Engineer: The target is the NADH-ubiquinone oxidoreductase 24 kDa subunit homolog C11E3.12 from Schizosaccharomyces, or possibly one domain of it: MKPIRFFKPENLQLAKAILARYPLRFQSAALVPLLDLAQRQHGTWIPPTAMYEIASLAGVSIDYVHSLILAYPNDFFWRPKKPRVRICNSWMCQQAAEEQGNSNWDSQCRSVATKYGFDVENTGCLGNCFQGPAMWINDKIYGVNTKEKLVDIMEALTQKKN

The starting design is an 89-residue minibinder: GPLSPEGSSPLDKGMELVLEEYGDDIIDELVEKYGDEAAHVVFTAMLLTGAKEGRVPTEEEIEEVVKEYEKDPEAMWEKLDKAFKAVLS

Predicted starting complex, target first:
């Protein structure tokens, strides 16, 4: 059976180089680096097409590849992570928003974030309130003071246009 | 080393059915039609239908998967996760 194609040509060369470091009877030892390469190529997760090509390249069953992904749940993901934003609602950030004329800033941010499919949470001060208003978007800190800036960030992170 | 590096699973049979029906460029066609994430949702549904039922899904079944995904992407991924684990058990 012809394997389904996932790796780009340059990454297929890297995958073969990784496999070449191991004897033919121990090519399953390459699975962790192959999974890492696949996740890096796809972005944040490993799709079924990658699992099948890795299984074919390493000479292992798809079941084994999947079980290995599940064995490292903090490193490998079989599905895209839902994007998340944590909005600072500390008194300093609320004050900064009010000084900019945005007394409903939290509500505006939630509306935009929900439109782009982000989970929305509140968080306390994380040490950036002097640059407020502050928020975490996918675990990076941003100082965001306009709706337009927030839309630009979320479009870039989701590759969606408003 | 791995305990069972070789073998056949229902998902291998599902892949055979998908490739036989649609060819080896099916994922590229799905990406063009639905975009990257939805394409992989549909592709996963095709594999699962093959693994569980020994057939490819109908066009109506594919359209329903896409509609469910667009309405609630998280619910669709949870459904696919449960189905995928059930096939491997």
């Amino acid at each position: 059976m012809k394997p389904i194609r996932f790796f780009k040509p340059e990454n297929l060369q890297l995958a073969k180089a990784i496999l070449a470091r191991y004897p033919l009877r121990f090519q399953s030892a390459a699975l962790v680096p192959l999974l890492d390469l696949a996740q890096r190529q796809h972005g944040t997760w490993i799709p079924p097409t990658a699992m099948y090509e890795i299984a074919s390249l390493a000479g292992v069953s798809i079941d084994y590849v999947h079980s290995l992904i599940l064995a490292y749940p903090n490193d490998f993901f079989w599905r895209p992570k839902k994007p998340r934003v944590r909005i600072c609602n500390s008194w300093m950030c609320q004050q900064a928003a009010e000084e900019q004329g945005n007394s409903n800033w939290d509500s505006q941010c939630r509306s935009v974030a929900t439109k782009y499919g982000f989970d929305v949470e509140n968080t306390g001060c994380l040490g950036n309130c002097f640059q407020g208003p502050a928020m975490w978007i996918n675990d990076k800190i941003y100082g965001v003071n306009t709706k337009e800036k927030l839309v630009d960030i979320m479009e870039a992170l989701t590759q969606k246009k408003n | 080393g791995p305990l069972s590096p070789e073998g056949s699973s229902p998902l291998d049979k599902g892949m055979e059915l998908v490739l036989e029906e649609y060819g080896d460029d099916i994922i590229d066609e799905l990406v063009e039609k639905y975009g990257d994430e939805a394409a992989h949702v549909v592709f996963t549904a095709m594999l699962l239908t093959g693994a569980k039922e020994g057939r490819v899904p109908t066009e109506e079944e594919i359209e329903e998967v896409v509609k469910e995904y667009e309405k609630d992407p998280e619910a669709m991924w949870e459904k696919l996760d449960k189905a995928f684990k059930a096939v491997l058990s």

How does it sit?

Analyst: Every structure and outcome here comes from computation, with no measured affinity behind it. In the binder's first helix, L11 and D12 lie against target I62, and M15 against Y52. In the third, H40 meets target W45 and P47, while F43 covers I4, P48 and T49. In the fifth, W77 rests on target W45 and W78 through P80, E74 and E78 form salt bridges with target R79, and L88 reaches target D63 and H66.

Engineer: What happens with G7P and L47I?

Analyst: The calculation strongly disfavors them. Loop residue G7 only grazes target S61, as third-helix L47 does target P48, yet the variant has no reliable placement. Such light contacts don't explain the result.

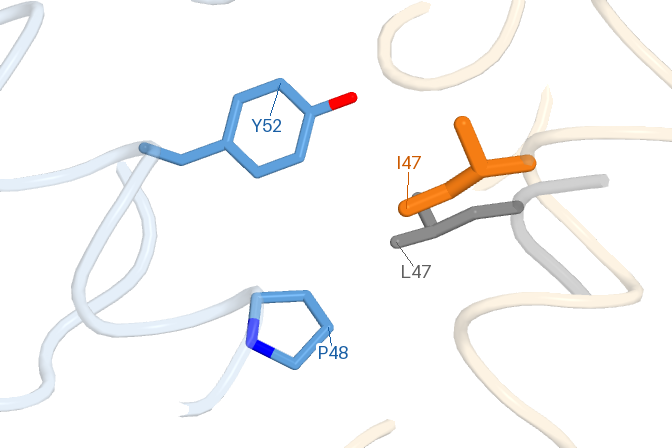
L47I near target P48 and Y52, with the old side chain gray, the new one orange and target residues blue. Throughout, dashed lines are the polar contacts of just the one model drawn; the text goes by what most predictions agree on, which may be fewer bonds.

Engineer: What about P2H, D81L and L88K?

Analyst: These are also heavily disfavored, with no dependable pose. Binder P2 has no lasting contact, but the other edits remove a charge beside target W78 and add one beside target D63 and H66. Either could matter.

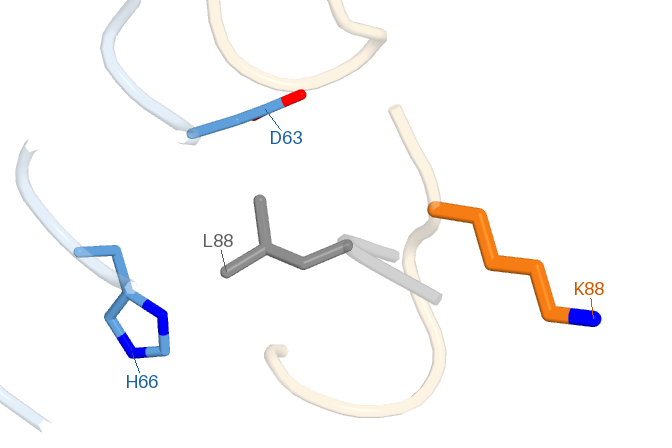
L88K beside target D63 and H66, with the variant laid onto the earlier design's pose.

Engineer: And D12M, E78Q and D81E?

Analyst: The variant is disfavored by a wide margin and cannot be placed with confidence. Glutamine cannot keep E78's salt bridge to target R79, and the side chains facing target I62 and W78 both lengthen. The cause remains unclear.

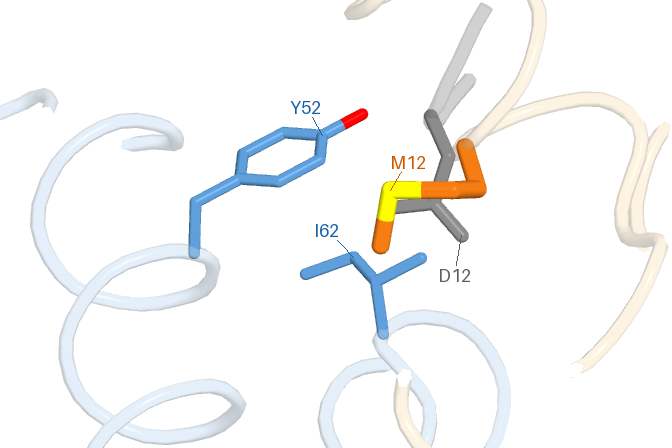
D12M beside target Y52 and I62.

Engineer: How do E6S, H40Y and D81E fare?

Analyst: The calculation favors them, and this variant becomes the incumbent. Y40 keeps the histidine's contacts with target W45 and P47 and adds H42, so a larger aromatic ring plausibly fills this patch better. E81 stays against target W78, now joined by binder L80. S6 loses a faint touch on target G59, and binder F84 leaves target M51. No edit can take sole credit, but D81E is evidently tolerable in this company.

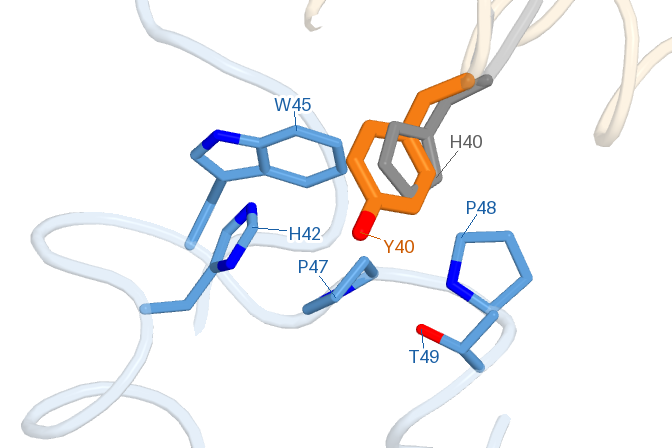
H40Y among target H42, W45, P47, P48 and T49.

Engineer: On that incumbent, what do S9T, L19F and E78D do?

Analyst: They are plainly disfavored. Loop residue T9 gains a hydrogen bond to target D63, D78 forms a salt bridge with target R79, and first-helix F19 meets target I4 and Y52 just as leucine does. The contacts don't explain the loss, and added polar bonds clearly guarantee nothing.

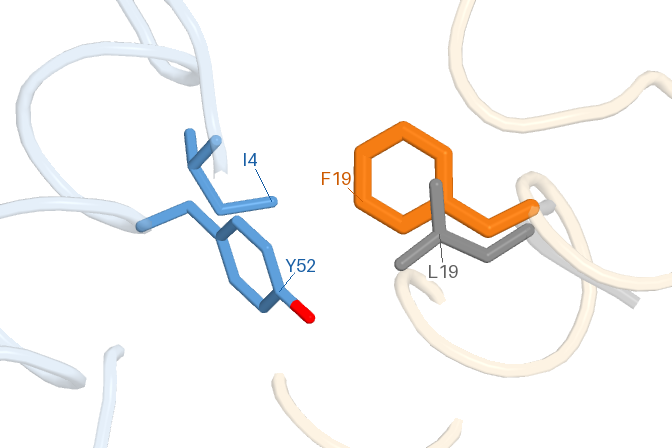
L19F beside target I4 and Y52.

Engineer: What about D72F with L80I?

Analyst: The pair is neither favored nor disfavored, so the incumbent stays. F72 loses a marginal touch on target K160, while I80 keeps target W78. The binder repositions, with L11's backbone bonding to target Y52 instead of D63.

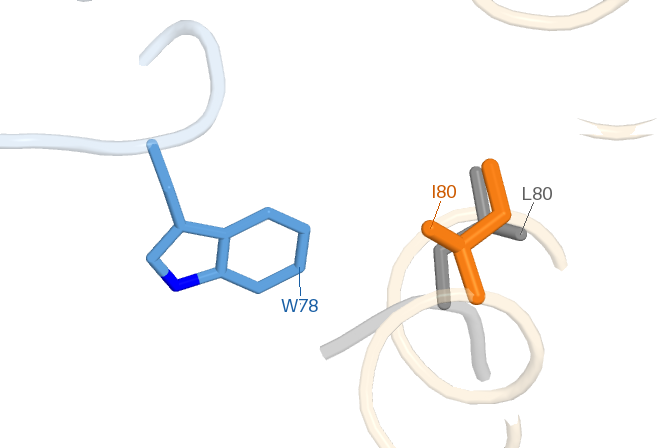
L80I beside target W78.

Engineer: And P10I with P73F?

Analyst: The calculation strongly disfavors this pair and finds no trustworthy pose. The prolines only skim target D63 and T158, respectively. Both lie at the start of binder helices, so their value may be in shaping the backbone.

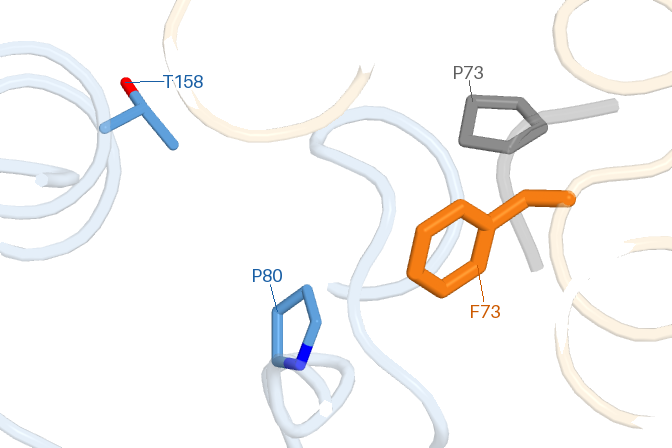
P73F near target P80 and T158.

Engineer: How does L80I do alongside L88V?

Analyst: It comes out level with the incumbent. I80 again holds target W78. L88 lies against target D63, H66 and S67, whereas the shorter valine hardly reaches D63 and H66, and binder D24 loses its bond to target K2. Leucine's packing here seems dispensable.

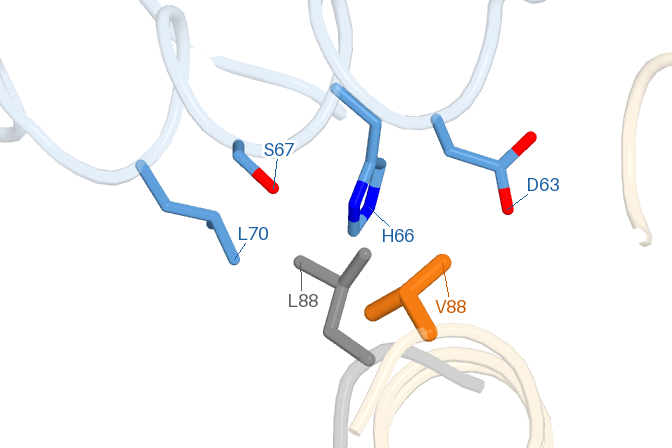
L88V near target D63, H66, S67 and L70.

Engineer: What comes of P10Y, D24M and V87K?

Analyst: The calculation has no real preference. Loop residue M24 still covers target M1, K2 and P3, without aspartate's hydrogen bond to the K2 backbone. Y10 gains a backbone bond to target D63, and K87 stays peripheral. So the binder can do without proline at 10, at least here.

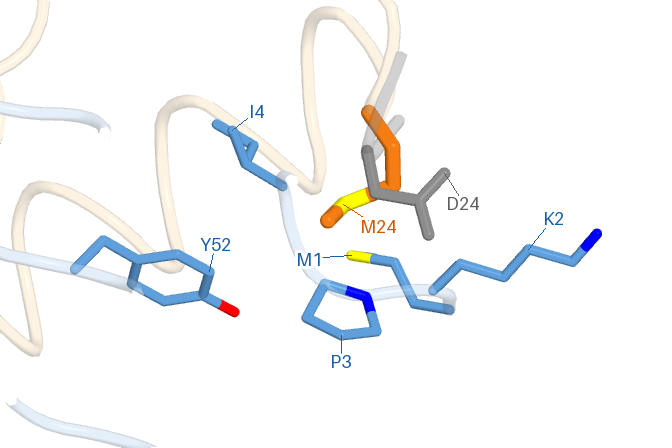
D24M near target M1, K2, P3, I4 and Y52.

Engineer: And D24R, E78R and V87A?

Analyst: Again the result is about even. R24 bonds to the backbone of target P3 but brings positive charge near target K2 and R5. R78 and A87 lose faint contacts, and binder L11 trades target I62 and D63 for a backbone bond to Y52. Gains and losses may offset each other.

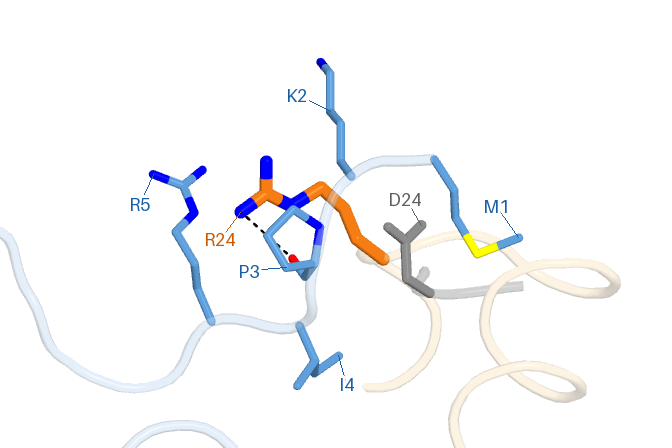
D24R along target M1, K2, P3, I4 and R5.

Engineer: What about F43Y, W77F and E78L?

Analyst: They are sharply disfavored, leaving no credible pose. F43Y puts a hydroxyl into the largely nonpolar patch of target I4, P48 and T49, while W77F shrinks the ring lying on target W78, R79 and P80. Both are likelier causes than removing E78, which scarcely contacts the target in the incumbent.

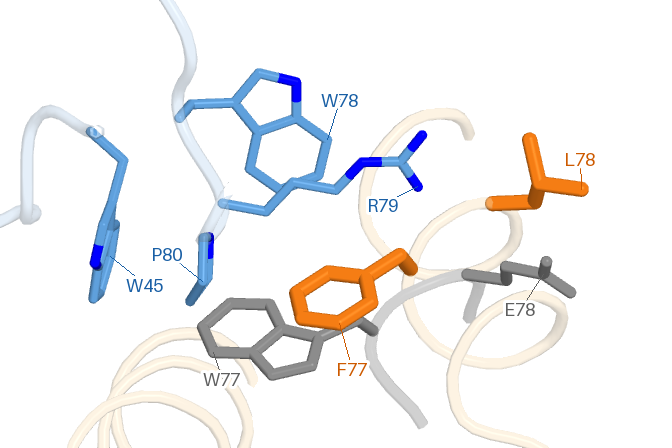
W77F and E78L near target W45, W78, R79 and P80.

Engineer: How do D12N, L80V and L88F compare?

Analyst: The calculation disfavors them heavily. D12, despite sitting near the like charge of target D63, hydrogen bonds to target I62 and D63, whereas N12 only brushes Y52 and I62. V80 loses target W78, and F88 keeps target D63 and H66 but not S67. With binder L11 also leaving D63, a loosened first helix may contribute.

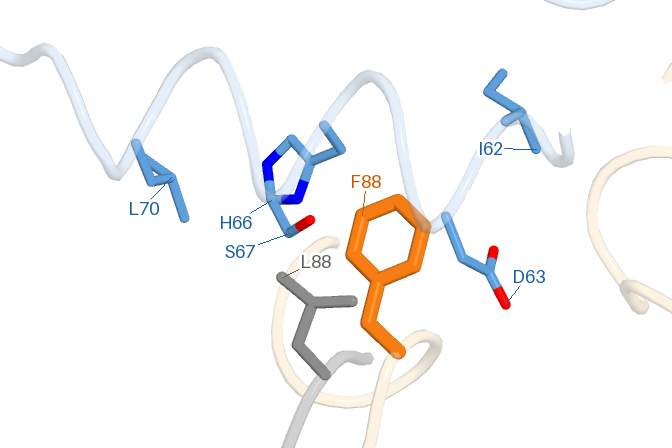
L88F near target I62, D63, H66, S67 and L70.

Engineer: And L19I, E37D and Y40Q?

Analyst: This set is strongly disfavored too. I19 keeps target I4 but loses Y52, and third-helix D37 lets go of target P80. Q40 retains target W45 and P47, reaches P48 and hydrogen bonds to T49, but loses H42. Perhaps that bond cannot replace the lost packing.

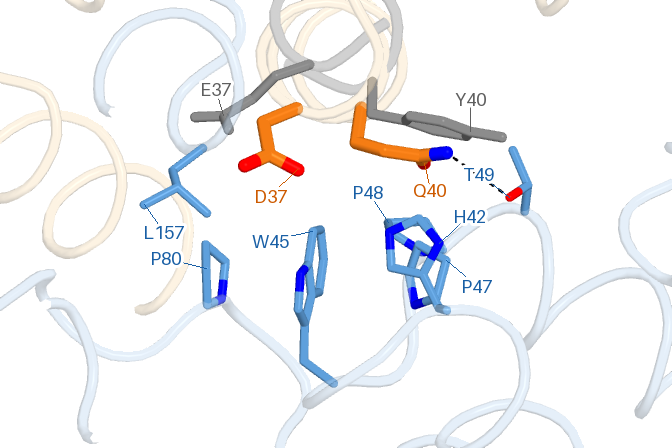
Y40Q and E37D near target H42, W45, P47, P48, T49, P80 and L157.

Engineer: What happens with G7P and L88Y?

Analyst: The pair is favored and carries forward as the incumbent. Y88 gives up leucine's contacts with target H66 and S67 but hydrogen bonds to D63, while binder S9 eases off that aspartate. Tyrosine's hydroxyl suits a carboxylate and is something leucine, valine and phenylalanine lack. Position 7 has no lasting contact either way, though proline could stiffen the loop, so the credit is unresolved. Its success here also casts suspicion on its earlier partner, L47I.

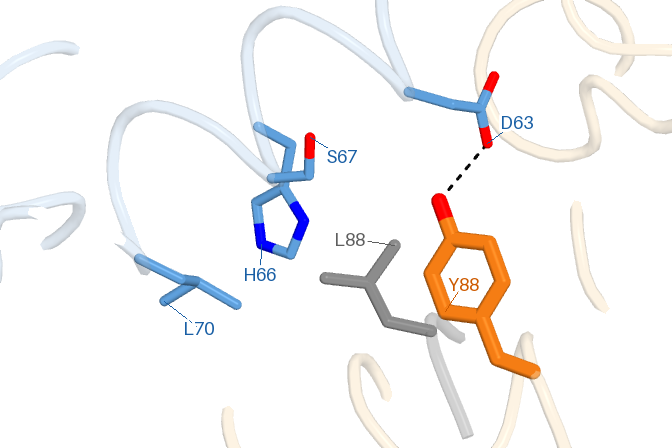
L88Y near target D63, H66, S67 and L70.

Engineer: What do L11V and E20S do to that design?

Analyst: They are disfavored by a large margin. V11 keeps target I62 and D63 but falls short of H66. Binder S9 gains a hydrogen bond to target D63, while D12 and Y88 lose theirs. Position 20 merely grazes target M1 either way, so the shorter side chain at 11 is the likelier cause.

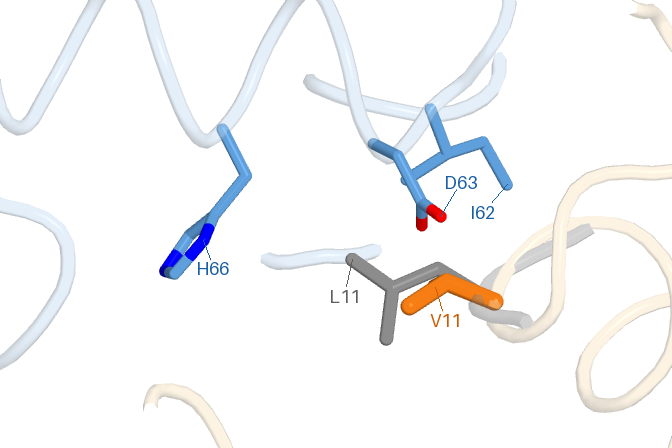
L11V beside target I62, D63 and H66.

Engineer: And S9I, D24N and E74D?

Analyst: The calculation is essentially indifferent, and the incumbent stands. I9 remains peripheral. N24 keeps only target P3, losing M1 and K2, while D74 retains the salt bridge to target R79 and adds one to K82. Either acid appears to suit that basic loop.

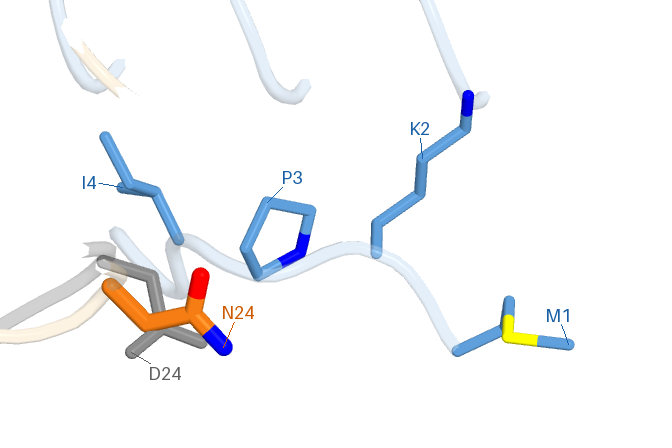
D24N near target M1, K2, P3 and I4.

Engineer: What about P10R and L11Y?

Analyst: They are plainly disfavored. Y11 abandons target I62, D63 and H66 for M1 and Y52, bonding to the I4 backbone, while R10 lies on target A55, S56 and G59. The binder moves, and D12 exchanges its bonds to target I62 and D63 for one to Y52. Tyrosine may be too bulky for leucine's site.

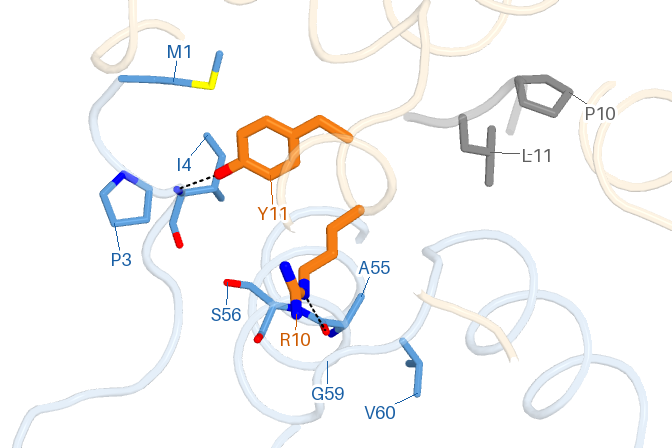
L11Y and P10R near target M1, P3, I4, A55, S56, G59 and V60, with the old binder laid onto the new pose.

Engineer: Which design is best overall?

Analyst: The incumbent carrying E6S, G7P, H40Y, D81E and L88Y. The calculation strongly favors it over the start and predicts its interface with confidence.

Its sequence is: GPLSPSPSSPLDKGMELVLEEYGDDIIDELVEKYGDEAAYVVFTAMLLTGAKEGRVPTEEEIEEVVKEYEKDPEAMWEKLEKAFKAVYS

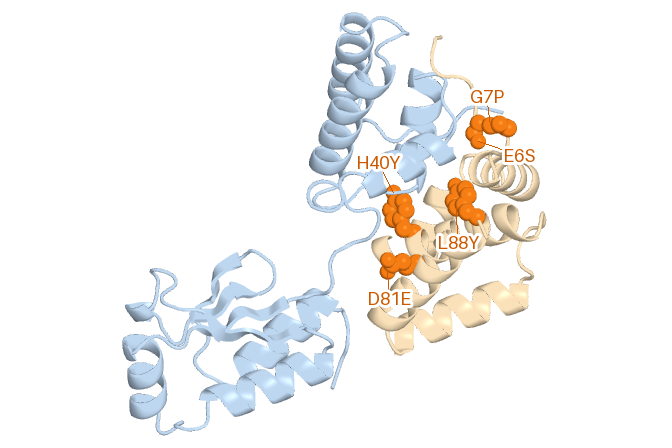
The final complex, with the target pale blue, the binder pale orange and side chains that differ from the start as orange spheres.

Engineer: What does this target want from a binder?

Analyst: Since edits come in groups, preferences at single positions are inferences. The predictions favor leucine at binder position 11 and aspartate at 12 against the target's S61 to H66 stretch, with nonpolar M15 and L19 covering target Y52. They favor aromatic rings across the interface: Y40 on target H42, W45 and P47, F43 on target I4, P48 and T49, and W77 on target W45 and W78 through P80. Target W78 accepts leucine or isoleucine at binder 80, alongside E81 and F84. An acid at binder 74 suits target R79 and K82, and tyrosine at 88 offers target D63 a hydrogen bond.

Binder positions 24 and 87 look permissive. The predictions argue against resizing L11, replacing D12, shrinking the rings at 40 and 77, or giving up close packing merely to gain a polar bond.